The target is large ribosomal subunit protein uL10 from a Myxococcales bacterium, possibly just one domain of it.

Target sequence: MDRAAKVGQVQELRDLLQGKESVVLTDYRGMSVQDMFNLRRACDKMNVGYRIVKNTLAKLAIVGTDYEVLAASLEGPVGWVYSADPVAPAKVLTDFIKECKHLEIKLGCLNGKVLEAADVEALSKLPSMDELRSQFLSVLSAPATKFVGVLAATPRDLVGVLAARQEALA

Starting minibinder: SPRLERIIGRKQRNLAELREMRRITKKLLARDERKKRKSKQTKENIRKYKTLIARLELLINFLEGRLRDNQEELAEERRRQ

All structures and binding effects here are computed, and would need experiments to confirm them.

## Variant 1: Q41E

Q41E is flagged as probably making no difference to predicted affinity. On the binder's second helix, Q41 has no stable target contact, and glutamate only grazes the target's A142. The starting design remains the baseline.

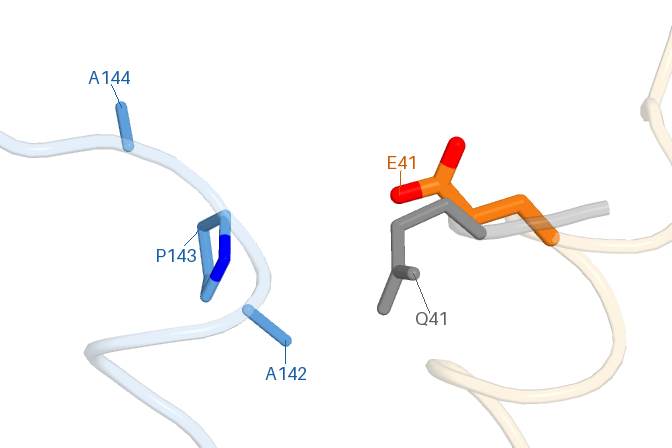
Q41E near target A142, P143 and A144, with the old side chain gray, the new one orange and target residues blue. Only one of the repeated predictions is pictured each time, with dashes for its possible hydrogen bonds; the text follows the consensus of the predictions, so the two can differ.

## Variant 2: L18V/M21Y

It would seem that L18V/M21Y leaves predicted affinity where it was, so neither substitution is kept. Both sit on the first helix. Valine packs against target M129 as leucine did, while tyrosine preserves methionine's contact with target F136 and also reaches R133.

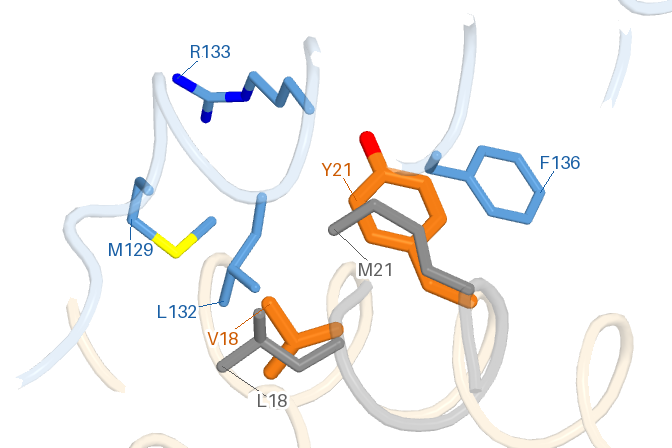
L18V/M21Y beside target M129, L132, R133 and F136.

## Variant 3: L28S/R31M

For L28S/R31M, the predicted binding call is unchanged, and the baseline stays. Binder L28 only brushes target V139 and L140, and serine brushes L140 and Q166. Position 31 finds no lasting partner either way, so this end of the first helix appears to contribute little.

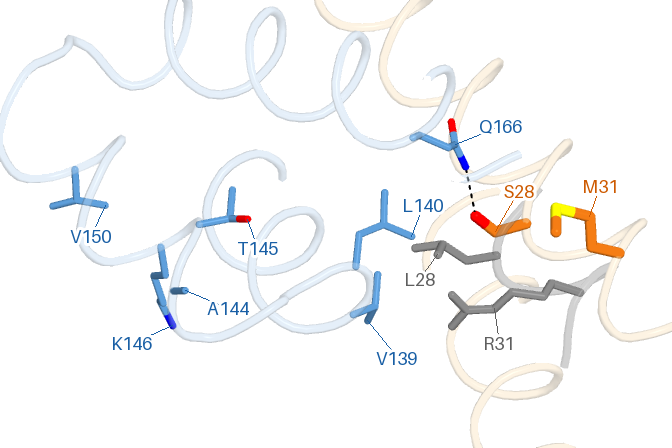
L28S/R31M with target V139, L140, K146 and Q166 among the residues drawn.

## Variant 4: N45F/L52A/L58A/F62D

With N45F/L52A/L58A/F62D in place, predicted binding falls sharply, and the variant is dropped. No reliable bound structure emerges, so only the old contacts offer clues.

Binder N45 and L58 were peripheral. But L52 packed against target Q135, F136 and V139, and F62 against P86, L110, L123 and L126. Shrinking one hydrophobic anchor and putting a charge in place of the other plausibly explains the loss, though neither is tested alone.

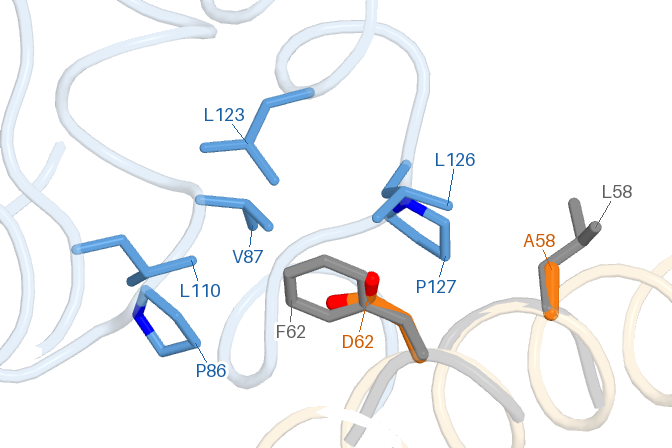
F62D and L58A laid onto the earlier pose, near target P86, L110, L123, L126 and P127.

## Variant 5: R31K/Q41E

R31K/Q41E registers as probably neutral for predicted affinity and is not adopted. Neither position holds a target contact before or after, so the new side chains have little to act on.

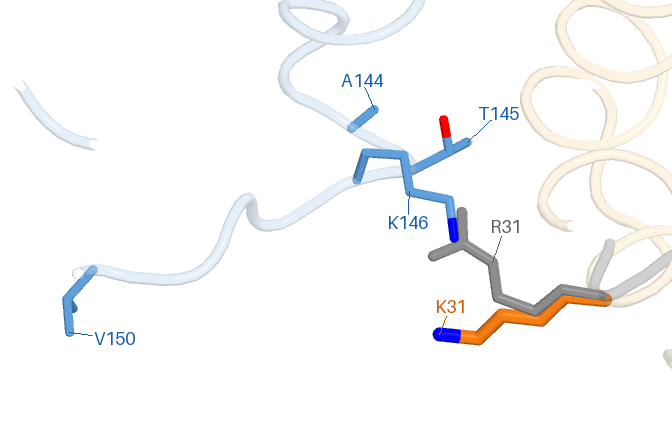
R31K near target A144, T145, K146 and V150.

## Variant 6: R6Q/N45F

R6Q/N45F seems to leave predicted affinity about level, and the baseline stands. Binder position 6 trades a hydrogen bond with target Q18 for a light touch on G19. Phenylalanine packs against target A142 and P143, where asparagine only skimmed A142. A loss and a gain may cancel, or both may be minor.

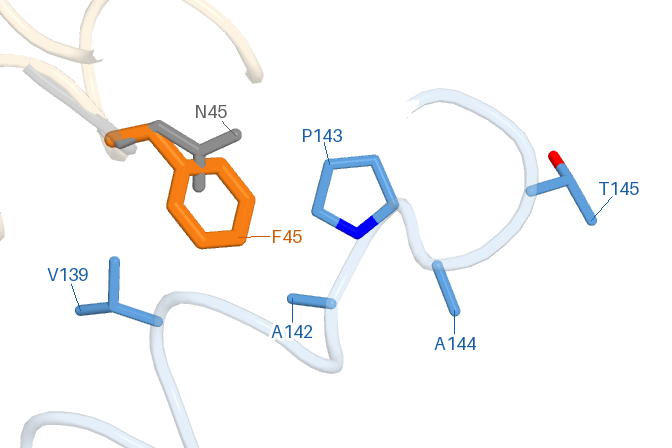
N45F beside target V139, A142 and P143.

## Variant 7: I7S/L18A/Q41N/L63R

The prediction for I7S/L18A/Q41N/L63R is weaker binding, so the set is discarded. Serine loses I7's faint contacts with target E21 and N111, and alanine barely reaches target M129, where L18 packed. Position 41 remains free, while R63 grazes M129 instead of P86. Binder R3 also loses hydrogen bonds to target K20 and Y67.

Since valine preserved the M129 packing earlier, alanine may be too small at 18, but the blame cannot be assigned to one substitution.

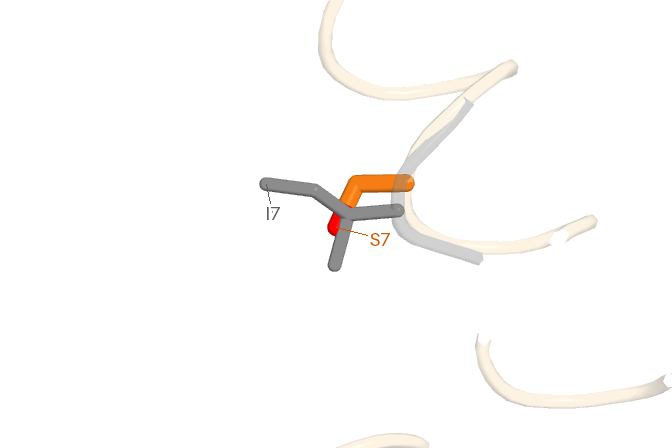
I7S with the old binder laid onto the new pose and no target residue close enough to draw.

## Variant 8: R10G/L28Q/L52F/L63F

With R10G/L28Q/L52F/L63F, modelled binding drops, and the baseline is retained. Glycine gives up R10's packing on target A84, and glutamine loses L28's slight contacts. F52 adds target L132 to leucine's partners, and F63 packs against target P86, which L63 only brushed.

The pose shifts, however, and binder R66 comes away from target L110. The larger rings may push the binder out of position, and glycine may loosen the first helix.

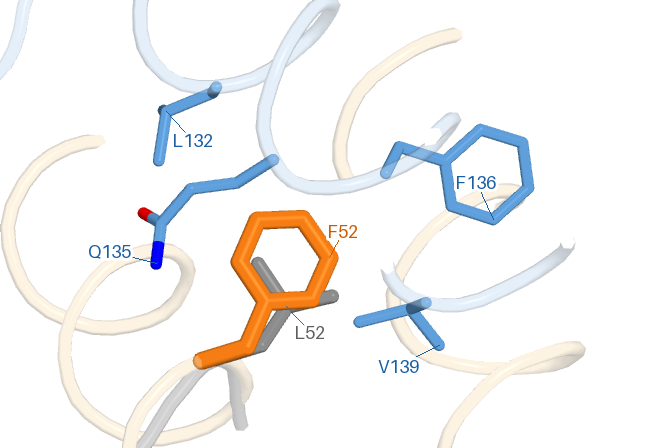
L52F among target L132, Q135, F136 and V139, with the old binder laid onto the new pose.

## Variant 9: R10N/E20Y/L52V/L56V

R10N/E20Y/L52V/L56V is flagged for a predicted affinity loss and is set aside. N10 only skims target G19 and A84, while Y20 reaches target F136 from a previously unengaged position. V56 still packs on target L132, but V52 keeps only Q135, losing F136 and V139. Valine's shorter reach and poorer fit to helices may outweigh the new aromatic contact.

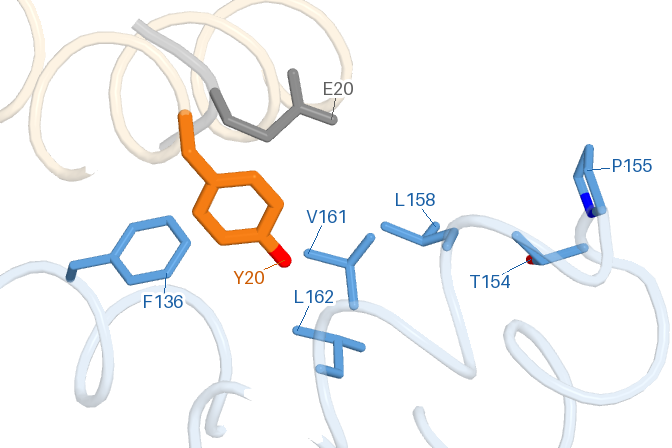
E20Y beside target F136, T154, P155 and L158.

## Variant 10: R66Q

It appears that R66Q raises predicted affinity, and it becomes the new baseline. On the second helix, arginine packed against target L110 but placed its positive charge near target K113. Glutamine keeps the packing and hydrogen-bonds to target N111. The gain belongs to this substitution, probably through relieved repulsion and the new bond.

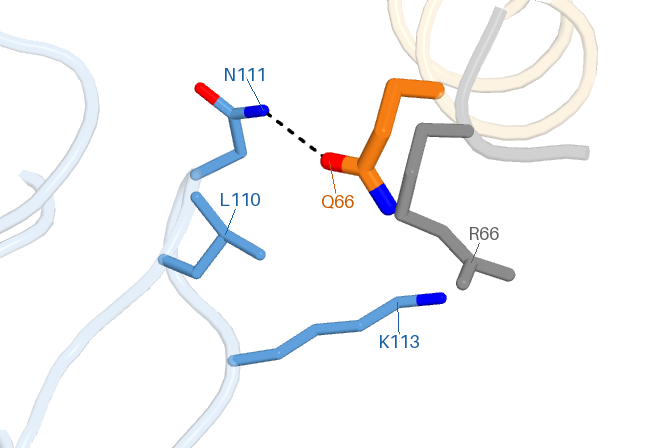
R66Q beside target L110, N111 and K113.

## Variant 11: K11I/N70K

For K11I/N70K, the call is improved predicted binding, and both join the baseline. Isoleucine gives up K11's salt bridge with target E21 and only brushes E21 and N111. K70 hydrogen-bonds to the backbone of target N111, which N70 merely grazed.

Binder I7 now packs on N111 and L58 on target P127, while R3 loses hydrogen bonds to target K20 and Y67. A closer fit around the N111 loop may be responsible, though the two substitutions cannot be separated.

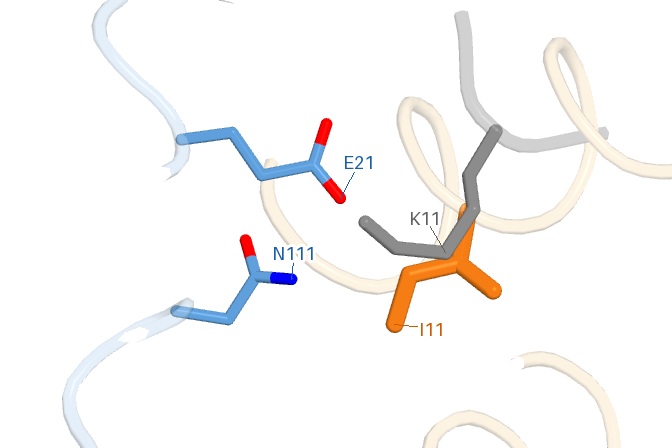
K11I near target E21 and N111.

## Variant 12: F62M

With F62M in place, predicted binding stays level, so phenylalanine is kept. Methionine holds on to target L110 and L126 but loses L123. This patch seems to accept a sizeable hydrophobic side chain without requiring a ring.

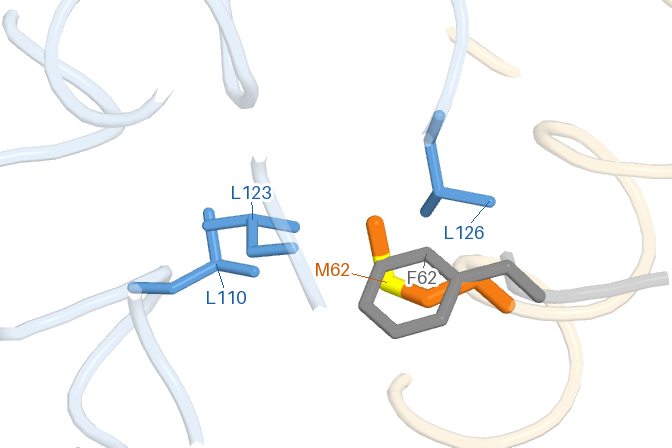
F62M against target L110, L123 and L126.

## Variant 13: Y49W

Y49W is flagged as likely to leave predicted affinity alone, and it is not carried forward. Tryptophan packs against target V139 as tyrosine does, but loses the hydrogen bond to target T145, which suggests that bond is dispensable.

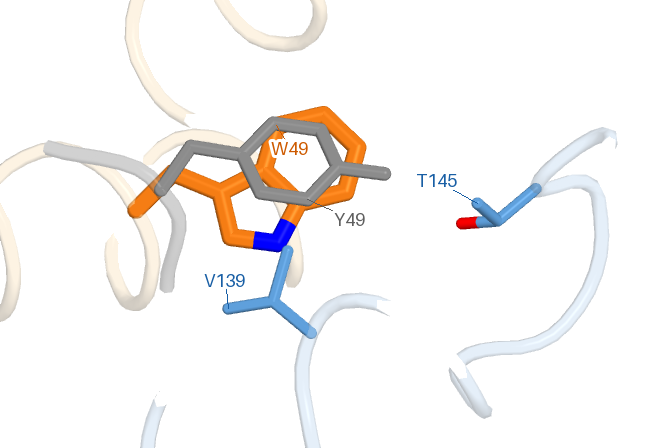
Y49W beside target V139 and T145.

## Variant 14: R31I

R31I would seem to leave modelled affinity unchanged, and arginine stays. Like methionine and lysine before it, isoleucine finds no steady partner. Binder L28 and Y49 pick up contacts with target K146, to no apparent benefit.

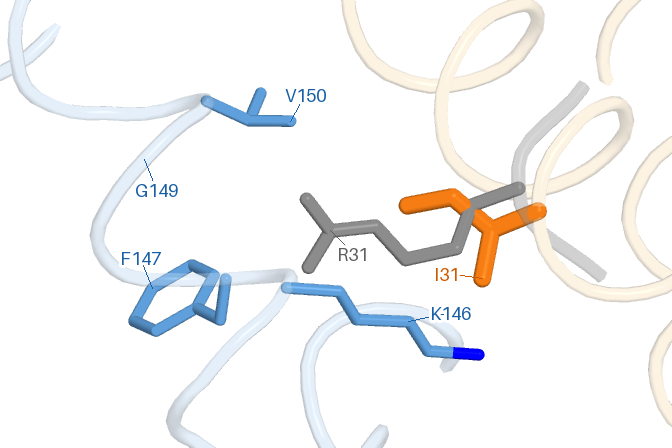
R31I near target K146, F147, G149 and V150.

## Variant 15: I24M/D32N/K35L/L52I

The call on I24M/D32N/K35L/L52I is much weaker predicted binding, and the baseline holds. Binder positions 32 and 35 stay clear of the target. M24 keeps target F136 but loses T154, and I52 keeps target Q135 and V139 but loses F136.

Isoleucine branches closer to the backbone than leucine and may fit poorly here, although these modest contact changes do not fully explain so large a drop.

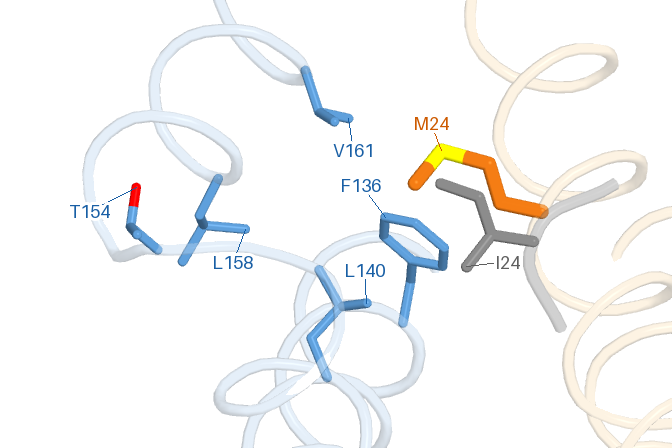
I24M beside target F136, L140, T154 and L158.

## Variant 16: R3M/N14D/L58A/D69E

With R3M/N14D/L58A/D69E in place, predicted binding rises, and all four are kept. E69 forms a salt bridge with target K113, where the baseline's shorter aspartate had no stable contact. Binder Q66 also regains its contacts with target L110 and N111.

The rest looks less favorable. M3 trades a salt bridge with target D66 for packing on T65. D14 stays against target M129 but swaps a hydrogen bond to E21 for a like-charge encounter. A58 loses target P127 and only grazes L126. The K113 bridge is a plausible source of the gain, but is never tested alone.

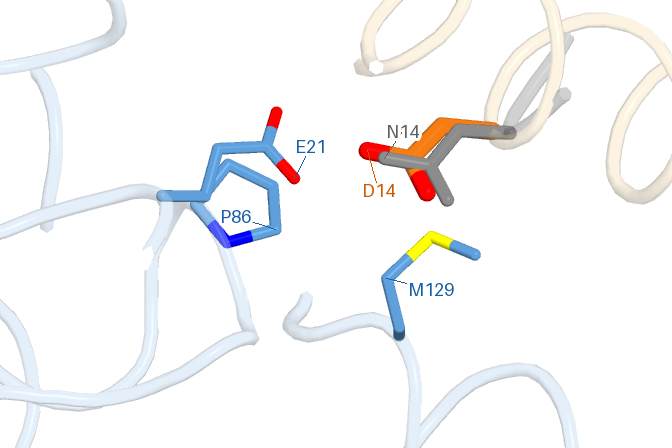
N14D near target E21, P86 and M129.

## What this target wants

The best design is variant 16, carrying R3M/K11I/N14D/L58A/R66Q/D69E/N70K. Its interface is confidently modelled, and it is predicted to bind far better than the start.

Final sequence: SPMLERIIGRIQRDLAELREMRRITKKLLARDERKKRKSKQTKENIRKYKTLIARLEALINFLEGQLREKQEELAEERRRQ

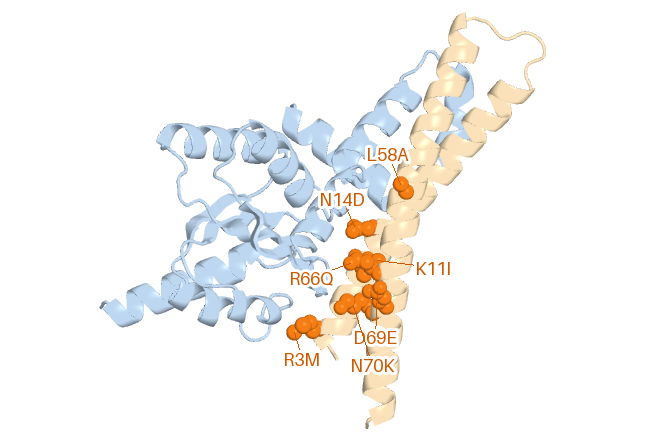
The final complex, with the target pale blue, the binder pale orange and side chains that differ from the start as orange spheres.

The predictions favor a hydrophobic face, formed by binder L18, M21, I24, Y49, L52, L56 and L59, against the target helix bearing M129, L132, F136 and V139. Binder position 62 suits phenylalanine or methionine against target L110 and L126. Leucine is the safest choice at 52: every replacement, always alongside other substitutions, comes with weaker predicted binding. The same caution applies to replacing R10 or L63.

Around that core, binder E17 pairs with target R133, R55 with E131, and R10 with D66. Near target N111 and K113, the predictions favor neutral, hydrogen-bonding glutamine at binder 66, with glutamate at 69 as a plausible partner for the lysine. Binder positions 31 and 41 offer little. Avoid a positive charge at 66, and be wary of charging or markedly shrinking the hydrophobic anchors.